# Design review: a helical minibinder against a Paraglaciecola DUF1488 protein

The binder covers a mostly helical surface of the DUF1488 domain-containing protein from Paraglaciecola. An exposed phenylalanine lies between a patch of polar side chains and a row of glutamates, with the target's N-terminal loop nearby. The binder, 64 residues long, meets this surface with two helices.

Target sequence: MNQAIQILDGAVYKEDKQSLEIQALNSGQLIYCYINGADTKTLLSLYANHQFNIEELLETLIENEQMDNEGQIHLHIDQFT

Starting binder: SLEELREIINRLQSITVTAEEAFEAAGGEDERAARTIIALKALIKRLKPIFRALKRERKRQQQQ

Modelled complex:
């Protein structure tokens, strides 16, 4: 599969954004993705249990160019619950 | 189907998380459990590109 979009494995909670950060590549360009709406423990548990669904949503959003003005994606935990 | 494979991958991921939590709670010394976790991760790694290939094929057929 030749994919211009790759969701990198791993997530890091960023306290300054109160969000879980996931990194993706789009044709070599780094895209930062953030999930908010819960505490650190809940967000990390979501990622561990739903990583594939998160990756698939992120790929769709990037493919459709649904990034904000800063080239970032911001999601709320309710989209996965 | 594509939807069934998606659900299988999600379930394997959840099982792997549960297995890792149990392995660590037991002290991280059970080699058989460790090998099982490695095998689950390897299976997930093989299934994801299969899913993505099937997804591309369905998208191509819908555009014809």
């Amino acid at each position: 599969m030749n994919q211009a979009i790759q969701i990198l494995d791993g997530a890091v909670y960023k306290e300054d954004k109160q969000s879980l950060e996931i990194q993706a590549l789009n044709s070599g360009q780094l895209i930062y993705c953030y999930i908010n709406g819960a505490d650190t423990k809940t967000l990390l548990s979501l990622y561990a249990n739903h990583q594939f669904n998160i990756e698939e949503l992120l790929e769709t959003l990037i493919e459709n160019e649904q990034m904000d003005n800063e080239g970032q994606i911001h999601l709320h935990i309710d989209q996965f619950t | 189907s594509l939807e069934e494979l998606r659900e299988i991958i999600n379930r394997l991921q959840s099982i792997t998380v549960t297995a890792e939590e149990a392995f660590e709670a037991a002290g991280g010394e059970d080699e058989r459990a460790a090998r099982t976790i490695i095998a689950l991760k390897a299976l997930i790694k093989r299934l994801k590109p299969i899913f993505r290939a099937l997804k591309r094929e369905r998208k191509r057929q819908q555009q014809q």

All structures and binding effects here are computed, and experiments would be needed to confirm them. Each variant is compared with its parent, the best design up to that point. Target residues are always identified as such, and all others belong to the binder.

## Helix 1 and the target backbone

R6E + Q13E places two acids on helix 1, where R6 rests against target F52 and Q13 hydrogen-bonds to that residue's backbone. Predicted binding is stronger, and the variant becomes the parent. E6 keeps the ring contact, while E13 lies against target Q51 and F52 and bonds to both backbones. V17 also reaches target N49. The closer fit around position 13 is a plausible cause, though neither mutation is tested alone.

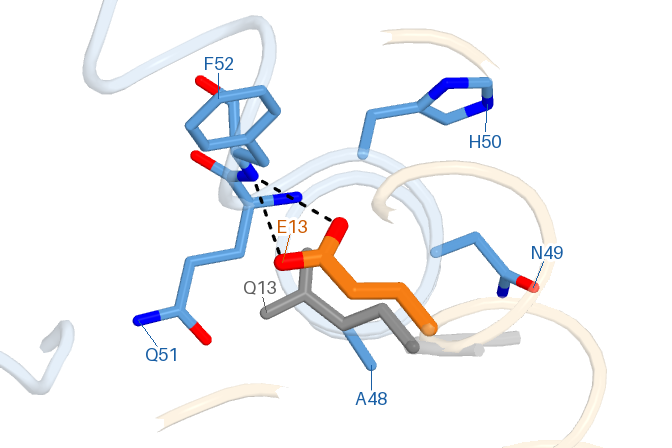
Q13E beside target residues A48 to F52, with the old side chain gray, the new one orange and the target's residues blue. Only one of the repeated predictions is pictured each time, with dashes for its possible hydrogen bonds; the text counts only contacts that most of the models share.

## Around the target's exposed phenylalanine

I44F + K48R alters helix 2. I44 has no stable partner, whereas K48 lies along target F52 and forms a salt bridge with target E55. The pair is predicted to be strongly deleterious. No reliable bound structure emerges, so contacts cannot separate the two mutations.

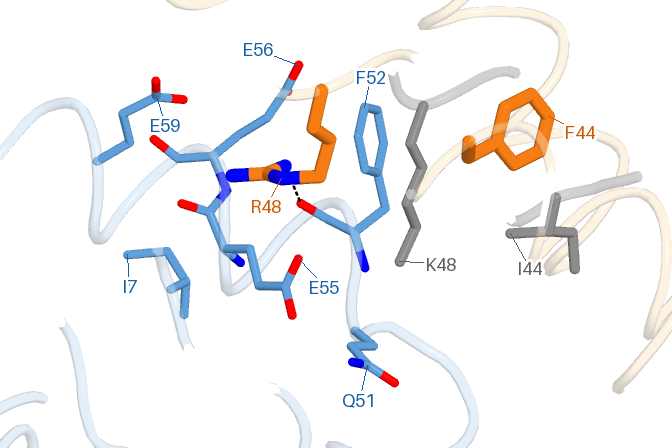
I44F and K48R near target Q51, F52 and E55.

E6R + K48R combines the same lysine substitution with a return to arginine at position 6, where E6 touches target F52. This variant is a far poorer predicted binder. R6 keeps that contact and pairs with target E56, but R48 leaves target E55 for target D9 and Q51. Arginine conserves the charge, yet its longer, branched side chain may prefer different partners.

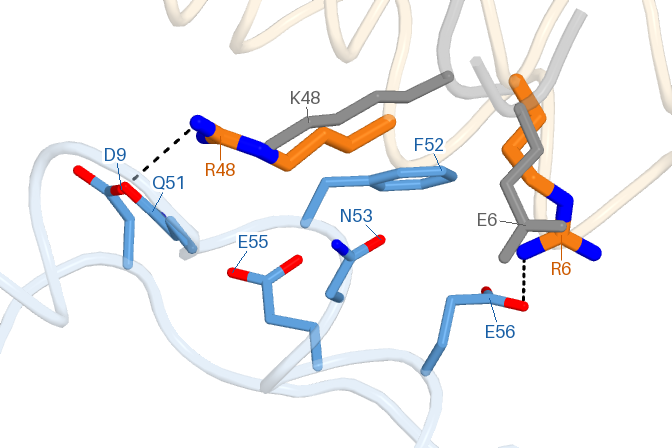
E6R and K48R with target D9, Q51, F52, E55 and E56.

In N10L + K48R, the second site is N10, which hydrogen-bonds to target N53. Predicted binding is much weaker. L10 settles against target F52, and R52 gains a salt bridge to target E59. R48 again turns to target D9 and Q51, now leaving both target E55 and F52. As the shared mutation, K48R is the likely liability.

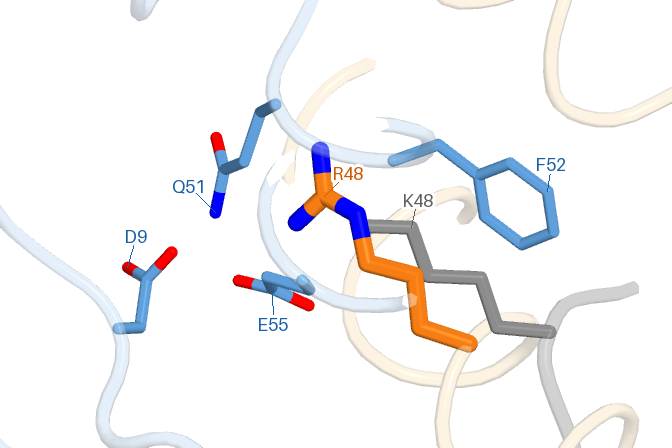
K48R among target D9, Q51, F52 and E55.

I9V + E13L shortens an isoleucine that leans on target F52 and replaces the glutamate bonded to the backbone of target Q51 and F52. It is far inferior by the score and has no dependable placement. Leucine cannot make side-chain hydrogen bonds, and valine may cover less of the ring.

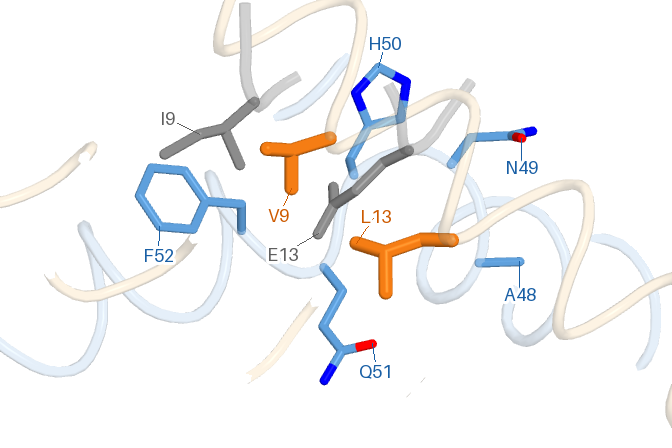
I9V and E13L next to target residues A48 to F52.

## The acidic row and the polar patch

K48S + R52H removes two basic side chains: K48, which contacts target F52 and E55, and R52, which pairs with target E55 and E56. The variant is predicted to bind far worse. Its position on the target is uncertain, but losing positive charge opposite the glutamates is a reasonable explanation.

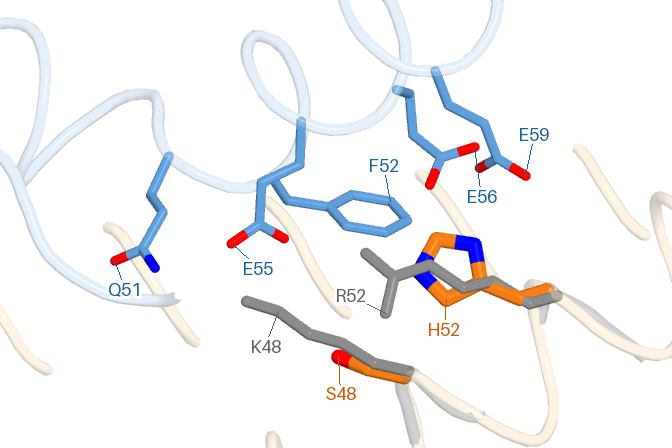
K48S and R52H overlaid on the parent's pose, facing target F52, E55, E56 and E59.

S14D + F51M changes a serine that only grazes target N49 and a phenylalanine seated against target F52 and E56. Predicted binding is much weaker, with no convincing complex. The cost could come from losing an aromatic contact, from adding an acid near an acidic target, or both.

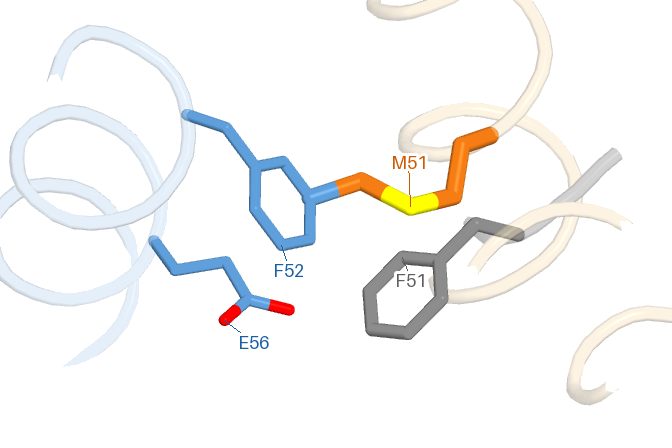
F51M opposite target F52 and E56.

E13M + K59R acts at opposite ends of the interface, where E13 bonds to the target backbone and K59 pairs with target E63. The combination is predicted to be highly deleterious, and its binding geometry is unresolved. Like leucine, methionine probably cannot replace the polar contacts of E13, though K59R may contribute.

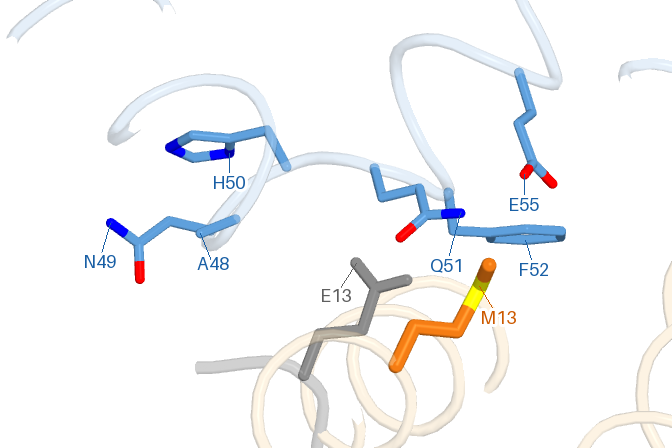
E13M beside target residues A48 to F52 and E55.

## The rim of the aromatic contact

E6R + N10L + P49L changes E6, which touches target F52, N10, which bonds to target N53, and P49, which has no lasting target contact. The result is a better predicted binder and the new parent. R6 and L10 both lie against target F52 and R52 adds target E59, although E13 loses its bond to the target Q51 backbone.

Leucine may suit the neighboring ring, and removing a proline may steady helix 2. E6R and N10L each fare badly alongside K48R, which casts further suspicion on that mutation, although P49L could also account for the difference.

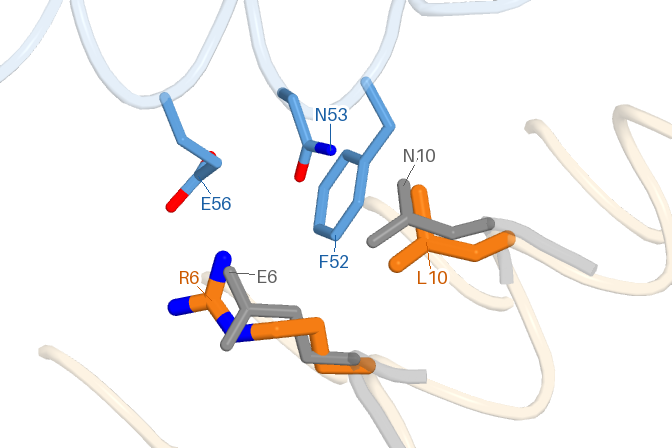
E6R and N10L around target F52, N53 and E56.

V17I + F51L enlarges the valine touching target A48 and N49 and removes the ring that meets target F52 and E56. Predicted binding is far weaker, and no trustworthy pose is found. Both methionine and leucine at position 51 now accompany large losses, suggesting that hydrophobicity alone is insufficient there.

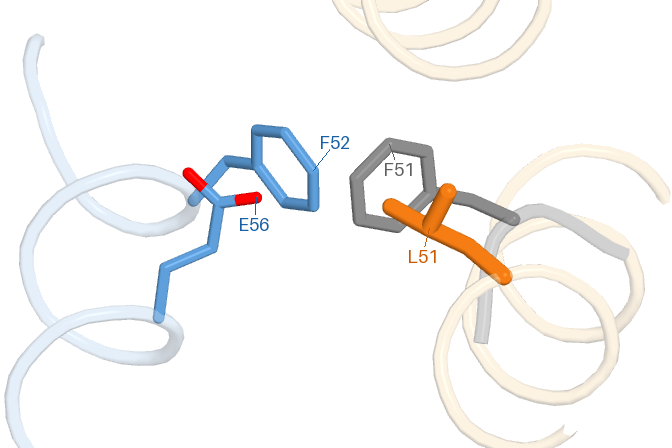
F51L against target F52 and E56.

## Position 13 and the charged face of helix 2

E13Q + E31P + R52N replaces E13, which touches target Q51 and F52 and bonds to the latter's backbone, and R52, which pairs with target E55, E56 and E59. E31 has no regular partner. The variant is predicted to bind much worse. Q13 still bonds to the target backbone, but N52 merely brushes target E59, K55 loses its salt bridges, and F51 leaves target E56. Weaker charge pairing is a likely cause, and proline may also disturb the helix.

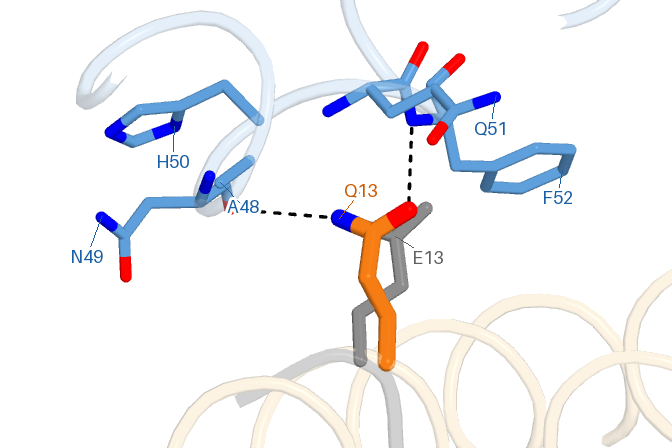
E13Q with target residues A48 to F52.

E13I + R56F puts hydrophobic residues in place of that same glutamate and of R56, which rests on target Q3. It is inferior by the score, though less severely than the preceding variant. I13 touches target N49 and Q51 without a backbone bond, and F56 retains target Q3. Target E56 gains R6 but loses F51, R52 and K55. The lost polar contacts may outweigh the new ones.

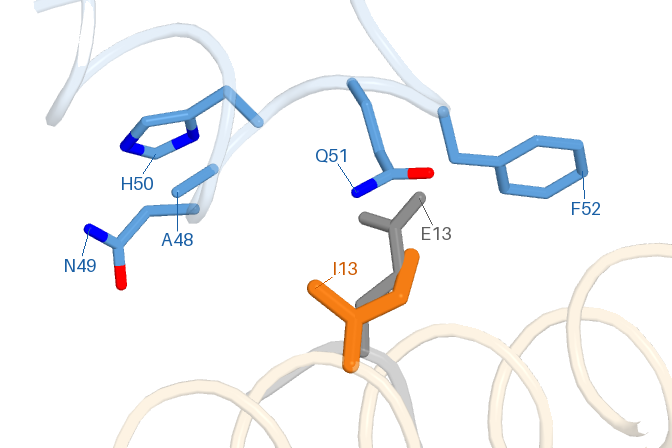
E13I near target N49, Q51 and F52.

E13Q + R58E neutralizes the backbone-binding glutamate and reverses the charge of R58, which makes no steady contact. Predicted binding is much weaker. Q13 preserves the bond to target F52, but R52 loses target E56 and K55 loses target E59. A less positive helix 2 may be less attracted to the acidic row.

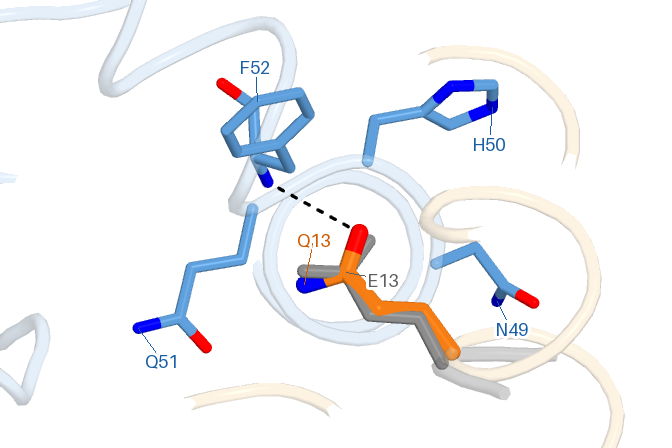
E13Q alongside target residues N49 to F52.

E13Q + F51H + R58Q changes those two positions along with F51, the neighbor of target F52 and E56. This is a far poorer predicted binder. Q13 keeps its backbone bond, H51 contacts only target F52, and the same two salt bridges disappear. Histidine may be too small or polar here, but E13Q recurs in these losses and could share the blame.

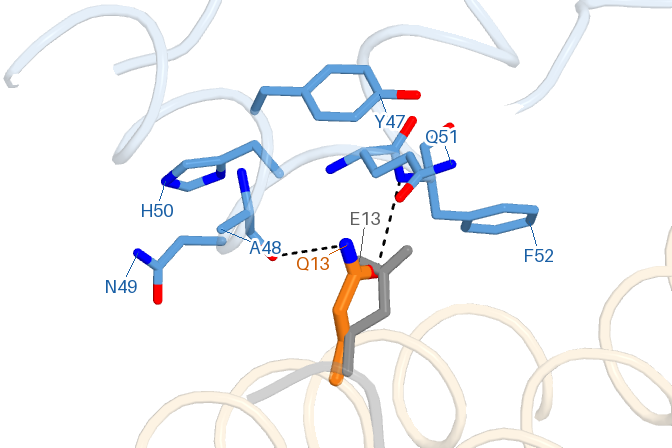
E13Q and target residues Y47 to F52.

## The flanks of target F52

I9V + L10W makes one neighbor of target F52 smaller and another larger. The pair is predicted to be strongly deleterious. V9 still touches the ring, whereas W10 leaves it, bonding to target H50 and the target N49 backbone and lying against target H50 and N53. S14 also bonds to target N49. These additions apparently do not make up for thinner coverage of the phenylalanine.

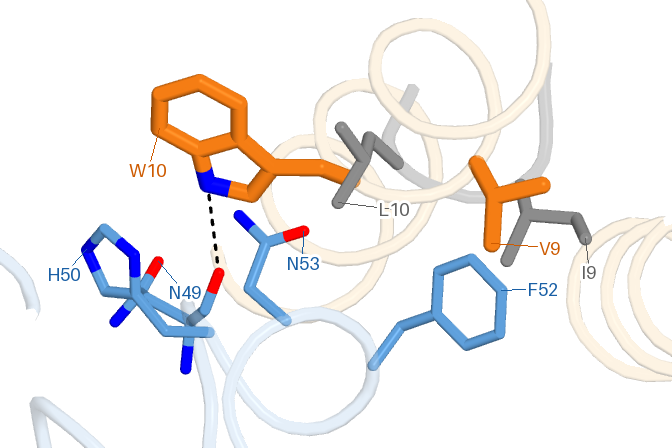
I9V and L10W with target N49, H50, F52 and N53.

I44F + Q63N changes two helix 2 residues, neither in sustained contact with the target. The variant is predicted to bind better and is carried forward as the parent. F44 reaches target F52, while N63 remains unengaged. E13 shifts its packing from target F52 to target N49 and H50 and regains the bond to the target Q51 backbone. The added aromatic contact is the likeliest benefit, which would suggest that I44F + K48R suffers from its arginine or its different parent.

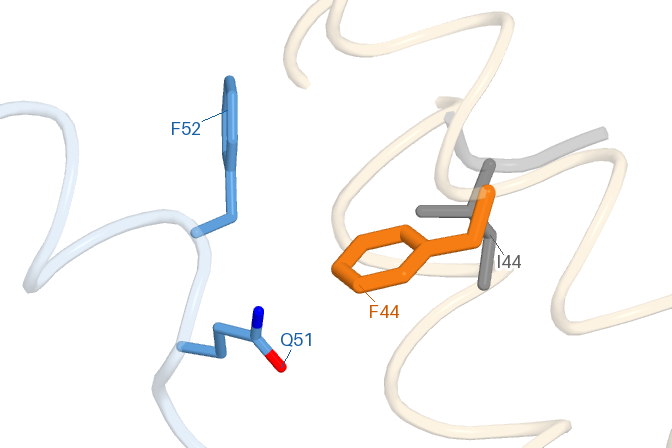
I44F beside target Q51 and F52.

## Across both helices

I9V + E13H + R52V affects the I9 contact with target F52, the E13 bonds to the target backbone, and the R52 salt bridges with target E56 and E59. It is far inferior by the score. V9 stays on the ring, H13 bonds instead to the backbone of target A48, and V52 scarcely reaches target E59. F51 and K55 lose target E56, while R56 picks up target I5 and E59. The interface seems to rearrange without replacing its polar anchors.

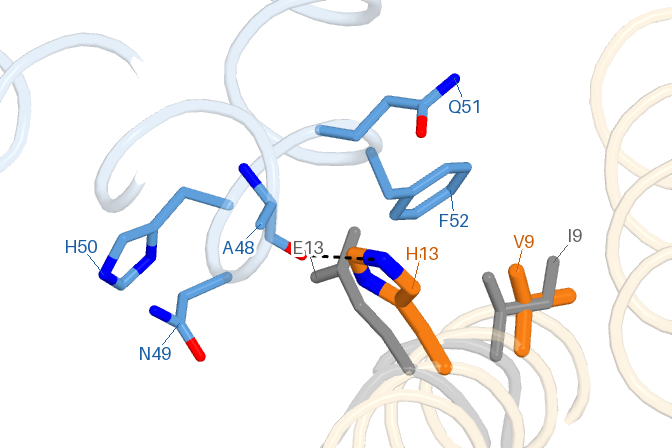
I9V and E13H near target residues A48 to F52.

I9E + R52M puts an acid where isoleucine meets target F52 and removes the arginine paired with target E56 and E59. Predicted binding is far weaker, with no well-defined complex. Each mutation plausibly mismatches its surroundings, placing charge against a ring or a neutral chain against acids.

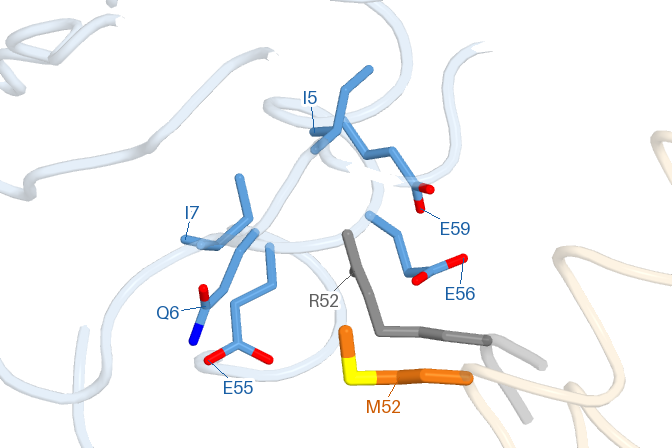
R52M superimposed on the parent's pose, near target E55, E56 and E59.

E13R + K55F + R56Q reverses the charge of the backbone-binding glutamate and replaces K55, paired with target E56 and E59, and R56, which touches target Q3. The variant is predicted to bind far worse and cannot be placed reliably. Arginine may fit the polar patch poorly, and helix 2 again loses positive charge.

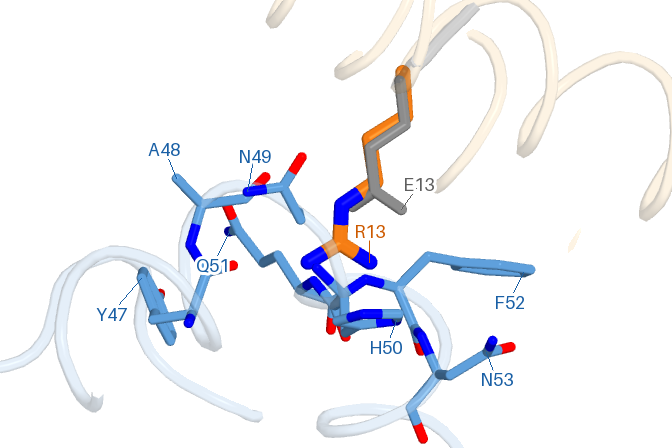
E13R laid onto the parent's pose beside target residues Y47 to N53.

## The interface as a whole

The best design is the I44F + Q63N variant, which differs from the start by N10L + Q13E + I44F + P49L + Q63N. It is a far better predicted binder than the starting design, and its interface is modelled with confidence.

Final binder: SLEELREIILRLESITVTAEEAFEAAGGEDERAARTIIALKALFKRLKLIFRALKRERKRQQNQ

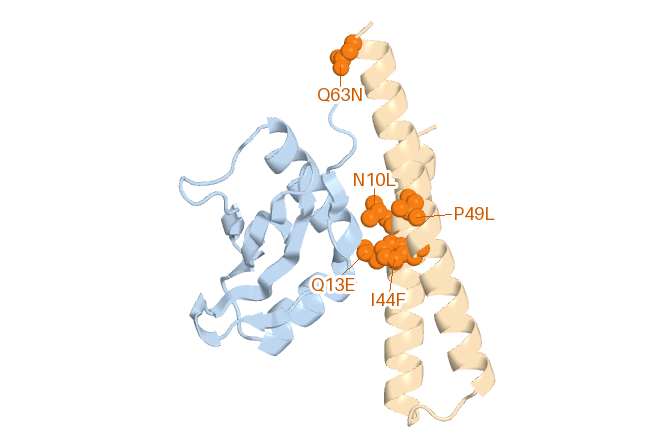
The final complex, with the target pale blue, the binder pale orange and side chains that differ from the start as orange spheres.

The predictions favor a hydrophobic collar around target F52, made of I9, L10, F44, F51 and the aliphatic stem of K48. Beside it, they favor glutamate at position 13, bonded to the backbone of target Q51 and F52, with V17 covering target A48 and N49. The acidic row calls for basic partners: K48 for target E55, R6 for target E56, R52 and K55 for target E56 and E59, and K59 for target E63. At the edge, R56 and R60 rest on target Q3 and M1, respectively.

Because the mutations come in combinations, individual preferences remain inferences. Within that limit, the predictions argue against arginine at position 48, a smaller or charged residue at 9, tryptophan at 10, and replacing E13 or F51. They also favor keeping helix 2 free of proline and positively charged, especially at R52.